# Fitting a minibinder to a RelE/StbE family toxin

How does a small helical protein settle onto a surface where nonpolar side chains lie among acidic and basic ones? This site on a bacterial RelE/StbE family addiction module toxin posed that problem, since covering hydrophobic groups can also strip water from neighboring charges.

Target sequence: MIWAVEFLPEAEDDFSRLDGSRQRLIAKAIEKARKNPLPSTEGGYGKPLGNHSVSALAELLKIKLKQQGLRIVYRLQRTDTRMLIIVIGVRTDGEVYKETQRRIDRHK

Starting 81-residue minibinder: SEEEIRRELLREVLRKFLELTALASLRAMRRLREFFKKILALIKAGKFKEAAALLEEMIAYAKKHAGEEDEEERALKKKQQ

All structures and binding effects here were computed, and none was tested experimentally. Each candidate was built from the best design so far, called the reference, and compared with it.

## M29F

Met29, in the binder's second helix, lay against target Gly20 and Arg24. The prediction for M29F: a far better binder, which became the reference.

Phe29 kept the same partners, while binder Thr21 gained contact with target Arg24 and Ala27. The substitution may have helped the neighboring helix settle onto the target.

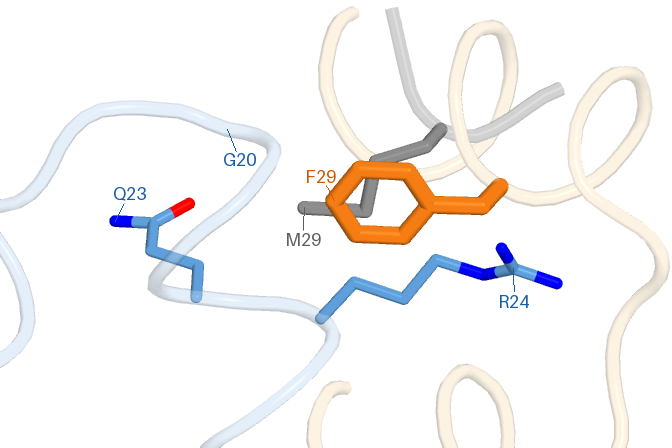
M29F beside target Gly20, Gln23 and Arg24, with the old side chain gray, the new one orange and target residues blue. These views use one predicted model apiece and draw its polar contacts as dashes; only those that persist from model to model count as bonds in the text.

## L10K/L18V

Consider next L10K/L18V in the first helix, where Leu10 touched target Glu12 and Leu18 met target Phe7, Phe15 and Ala27. The pair helped predicted binding and was carried forward.

Lys10 formed a salt bridge with target Asp13, and Val18 contacted target Phe15, Ala27 and Ile30. Lysine plausibly suited the acidic patch better than leucine, though neither substitution was tested alone.

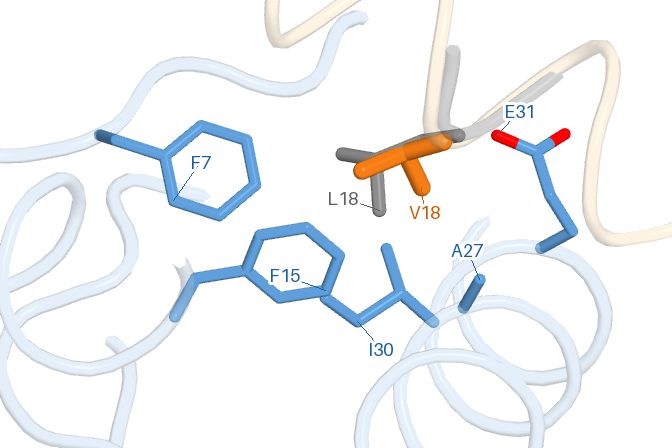
L18V with target Phe7, Phe15, Ala27, Ile30 and Glu31.

## E73Y

Glu73, in the binder's fourth helix, made a salt bridge with target Arg24. The E73Y substitution left computed affinity about the same, and the reference stood.

Tyr73 found no lasting contact, suggesting that the bridge had contributed little, as is common for ion pairs exposed to water.

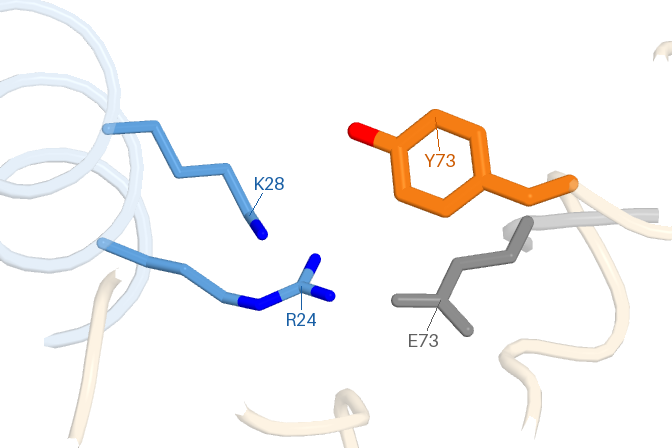
E73Y with target Arg24 and Lys28.

## K10N/S25Y

Binder Lys10 paired with target Asp13, while loop residue Ser25 grazed target Arg24. Checked in silico, K10N/S25Y looked like a downgrade.

Asn10 only brushed target Glu12, and Tyr25 engaged Arg24 no more than serine had. The lost salt bridge was the likelier cause.

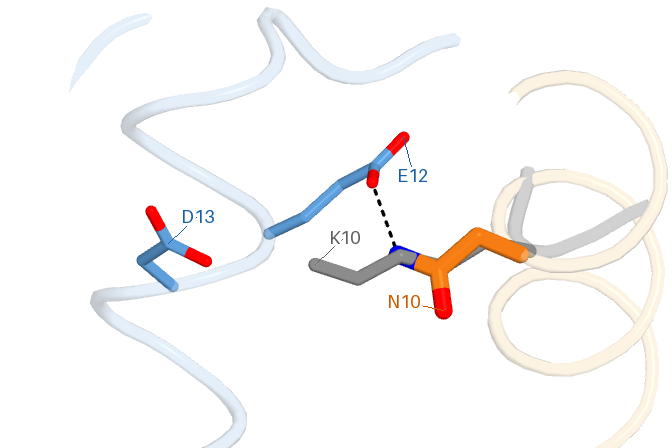
K10N with target Glu12 and Asp13.

## F17S/L26Y

Binder Phe17 rested on target Phe15, and Leu26, in the second helix, on target Arg24. With F17S/L26Y introduced, predicted affinity fell sharply.

Tyr26 still met Arg24, but Ser17 had no stable partner. Losing the aromatic contact probably mattered, although a cost from the tyrosine could not be excluded.

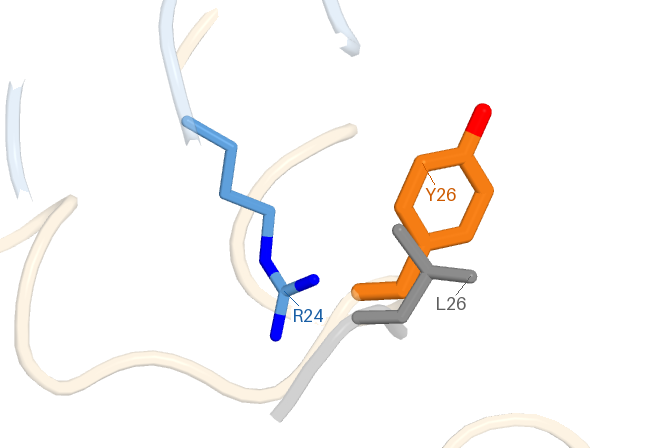
L26Y with target Arg24.

## V18T/L26F

Binder Val18 contacted target Phe15, Ala27 and Ile30, and Leu26 leaned on target Arg24. The V18T/L26F variant was expected to roughly keep the affinity of the reference, which stayed in place.

Thr18 exchanged target Phe15 for Glu31, Phe26 remained on Arg24, and binder Phe17 reached target Gln23. Threonine's valine-like shape may explain the tolerance.

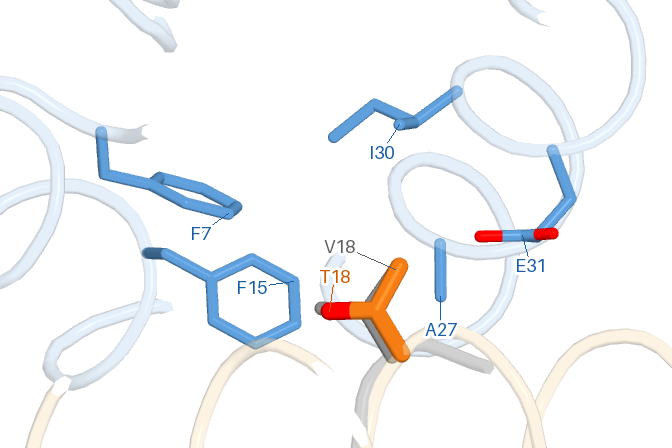
V18T with target Phe7, Phe15, Ala27, Ile30 and Glu31.

## F17N/E73F

F17N/E73F replaced the binder's ring against target Phe15 and its carboxylate beside target Arg24. The modeled verdict: a far worse binder.

The candidate could not be placed reliably on the target, so its contacts were unknown. Because position 73 had already tolerated an aromatic residue, suspicion fell mainly on losing binder Phe17.

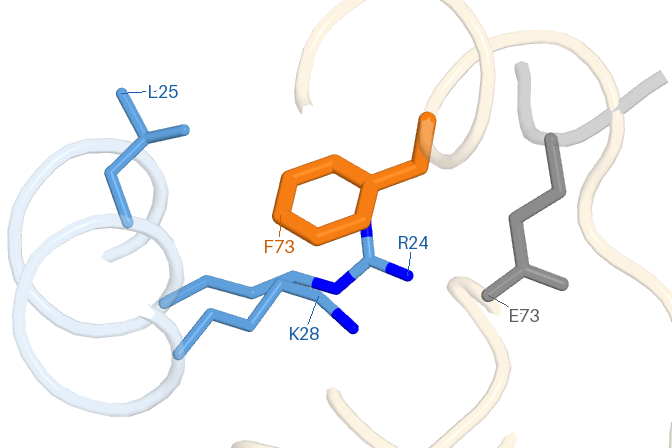
E73F, laid onto the reference pose, with target Arg24, Leu25 and Lys28.

## L14K/A24W

Now take L14K/A24W. Binder Leu14 sat among target Phe7, Glu12 and Phe15, and loop residue Ala24 made a backbone hydrogen bond to target Arg24. The pair badly hurt predicted binding.

No dependable binding arrangement emerged. A charge beside aromatic rings, a bulky indole in the loop, or both could have been responsible.

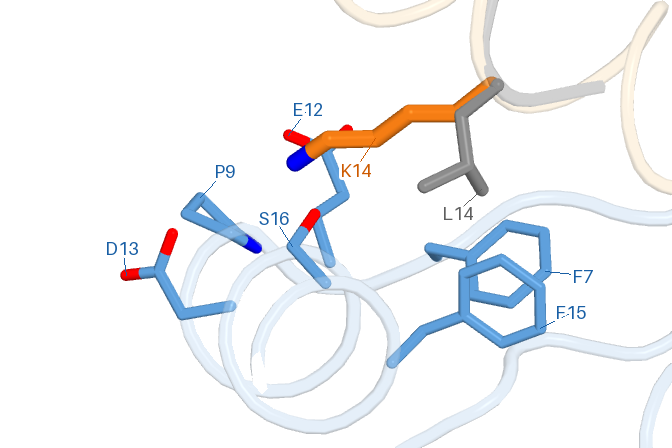
L14K, laid onto the reference pose, with target residues including Phe7, Glu12 and Phe15.

## R33K/F36N

In the binder's second helix, Arg33 touched target Gly20 and hydrogen-bonded to target Gln23 and the target's Leu18 backbone, while Phe36 met target Phe15. R33K/F36N compromised modeled affinity.

Lys33 merely skimmed Gly20 and Gln23, and Asn36 held no contact. Binder Lys10 also lost target Asp13, and Val18 lost target Ile30. Lysine probably could not reproduce arginine's hydrogen bonding, but the missing ring may have contributed too.

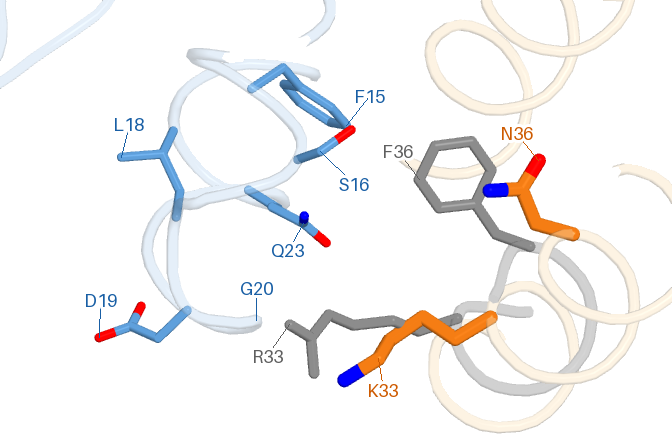
R33K/F36N with target residues including Phe15, Leu18, Gly20 and Gln23.

## T21E/E72W

Binder Thr21 lay against target Arg24 and Ala27, whereas Glu72, in the fourth helix, had no regular partner. In silico, T21E/E72W looked like a major downgrade.

Glu21 kept those neighbors without forming a salt bridge, Trp72 stayed unengaged, and binder Arg33 lost its bond to the target backbone. Partly burying an unpaired carboxylate was one possible penalty.

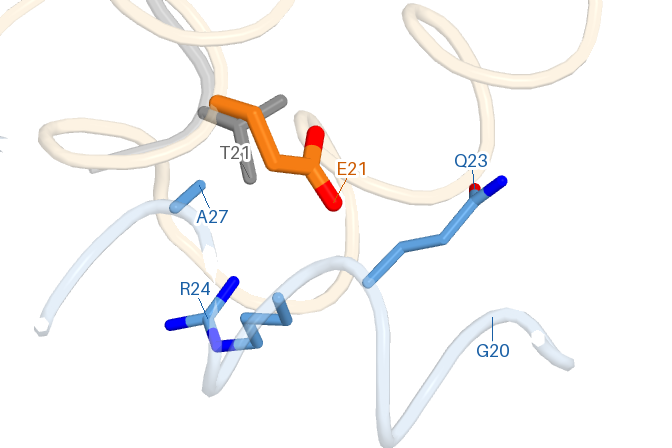
T21E with target Gly20, Gln23, Arg24 and Ala27.

## F29Q

Binder Phe29 covered target Gly20 and Arg24. With F29Q introduced, computed affinity held about steady, and the reference kept phenylalanine.

Gln29 retained those contacts and added a hydrogen bond to the Gly20 backbone, while packing shifted elsewhere. A ring was apparently not essential here, perhaps because the new bond compensated.

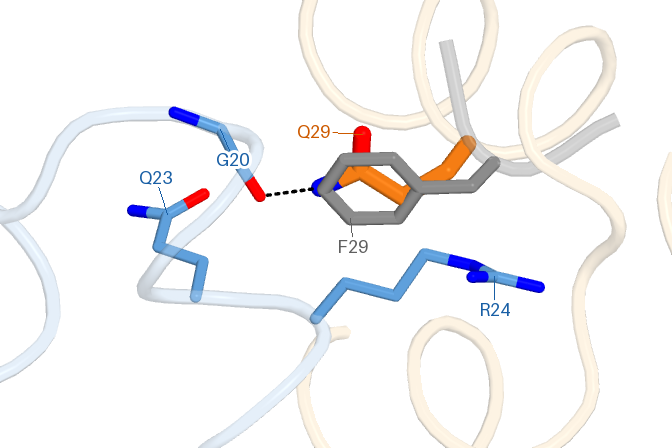
F29Q with target Gly20, Gln23 and Arg24.

## L14D/V18L

Binder Leu14 touched target Phe7, Glu12 and Phe15, and Val18 touched target Phe15, Ala27 and Ile30. The L14D/V18L variant was predicted to lose a great deal of affinity.

Its placement on the target was uncertain. Leucine at 18 had been accommodated in the starting design, so the likelier culprit was aspartate, a charge near the target's aromatic rings and acidic Glu12.

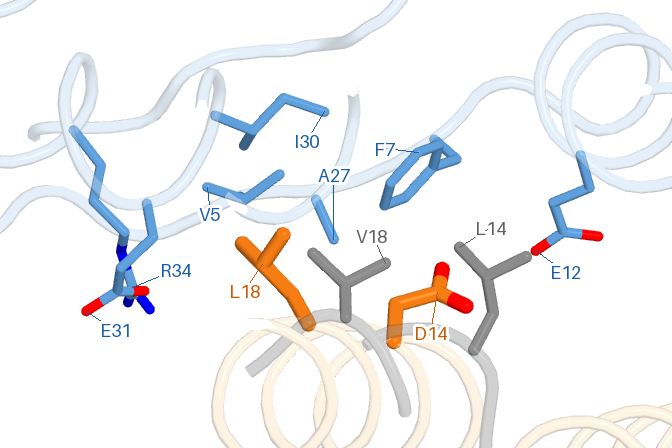
L14D/V18L, laid onto the reference pose, with target residues including Phe7, Glu12, Ala27 and Ile30.

## K10R/K38E

Binder Lys10 bridged to target Asp13, while Lys38, in the second helix, had no persistent contact. The estimate for K10R/K38E: essentially unchanged binding, so neither was kept.

Arg10 paired with target Glu12 as well as Asp13, and Glu38 remained uninvolved. Either positive side chain seemed adequate at position 10.

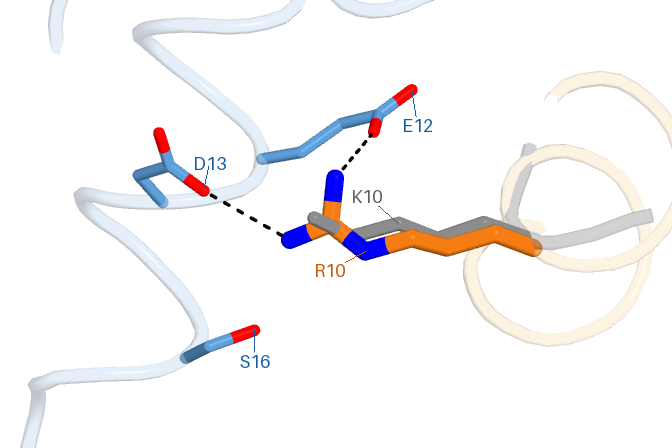
K10R with target Glu12, Asp13 and Ser16.

## A22K

Turning to A22K, binder Ala22, late in the first helix, touched target Glu31 and made a backbone hydrogen bond with target Lys28. The substitution hurt modeled binding.

Lys22 preserved those interactions but came close to target Lys35. Repulsion between like charges was the probable cost.

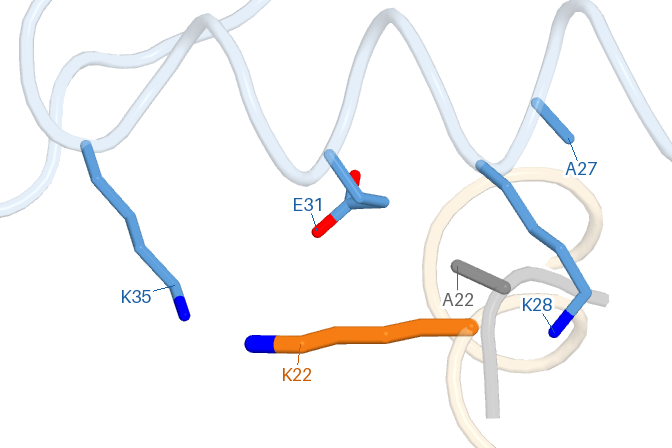
A22K with target Ala27, Lys28, Glu31 and Lys35.

## L14V/F17Y

Binder Leu14 contacted target Phe7, Glu12 and Phe15, sharing the last with binder Phe17. L14V/F17Y boosted predicted affinity, and this candidate became the reference.

Val14 touched only Glu12, while Tyr17 kept Phe15 and hydrogen-bonded to target Gln23. That bond may have outweighed losses elsewhere, including binder Arg33's bond to the target backbone, but the substitutions were not tested separately.

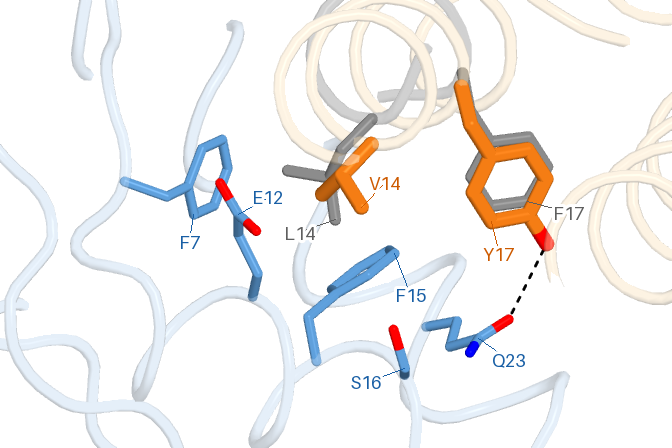
L14V/F17Y with target Phe7, Glu12, Phe15, Ser16 and Gln23.

## K10Q/A24Y

Binder Lys10 still paired with target Asp13, and Ala24 bonded through its backbone to target Arg24. Checked computationally, K10Q/A24Y looked like a steep downgrade.

Gln10 traded the salt bridge for a hydrogen bond to target Glu12, and Tyr24 kept the backbone bond. Charge loss probably contributed; the contacts did not reveal whether the bulkier loop residue did too.

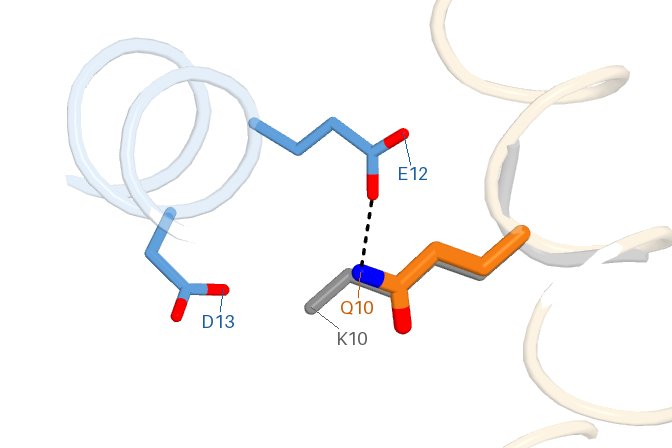
K10Q with target Glu12 and Asp13.

## L10K/L14V/F17Y/L18V/M29F

The best design overall combined these substitutions and was predicted to bind far better than the start, with a confidently modeled interface.

Final sequence: SEEEIRRELKREVVRKYVELTALASLRAFRRLREFFKKILALIKAGKFKEAAALLEEMIAYAKKHAGEEDEEERALKKKQQ

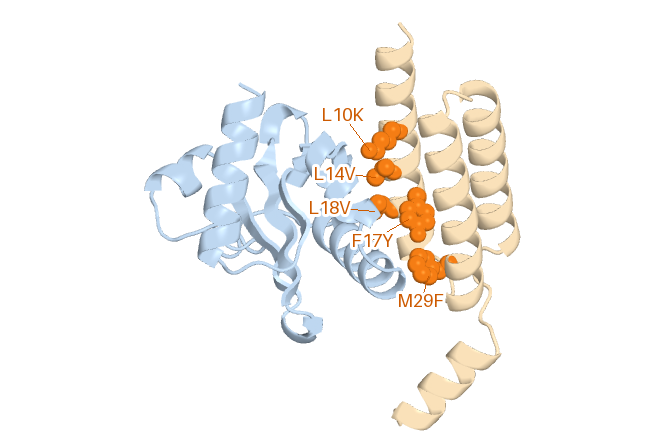
The final complex, with the target pale blue, the binder pale orange and side chains that differ from the start as orange spheres.

The predictions favored an interface carried mainly by the binder's first two helices. In the first, that meant a positive residue at 10 facing target Glu12 and Asp13, an aliphatic residue at 14, and an aromatic ring at 17 against target Phe15, with tyrosine also reaching target Gln23. Compact, uncharged residues at 18, 21 and 22 suited the surface around target Ala27.

In the second helix, the models favored phenylalanine or glutamine at 29 over target Gly20 and Arg24, and keeping Arg33 and Phe36 together near target Gln23 and Ser16. Leucine or phenylalanine served at 26, and the salt bridge from binder Glu73 appeared dispensable.

The clearest thing to avoid was lysine at binder position 22, near target Lys35. On the less direct evidence of paired substitutions, the predictions also disfavored charge at 14, glutamate at 21, small polar residues at 17, neutral amides at 10 and large aromatics at loop position 24.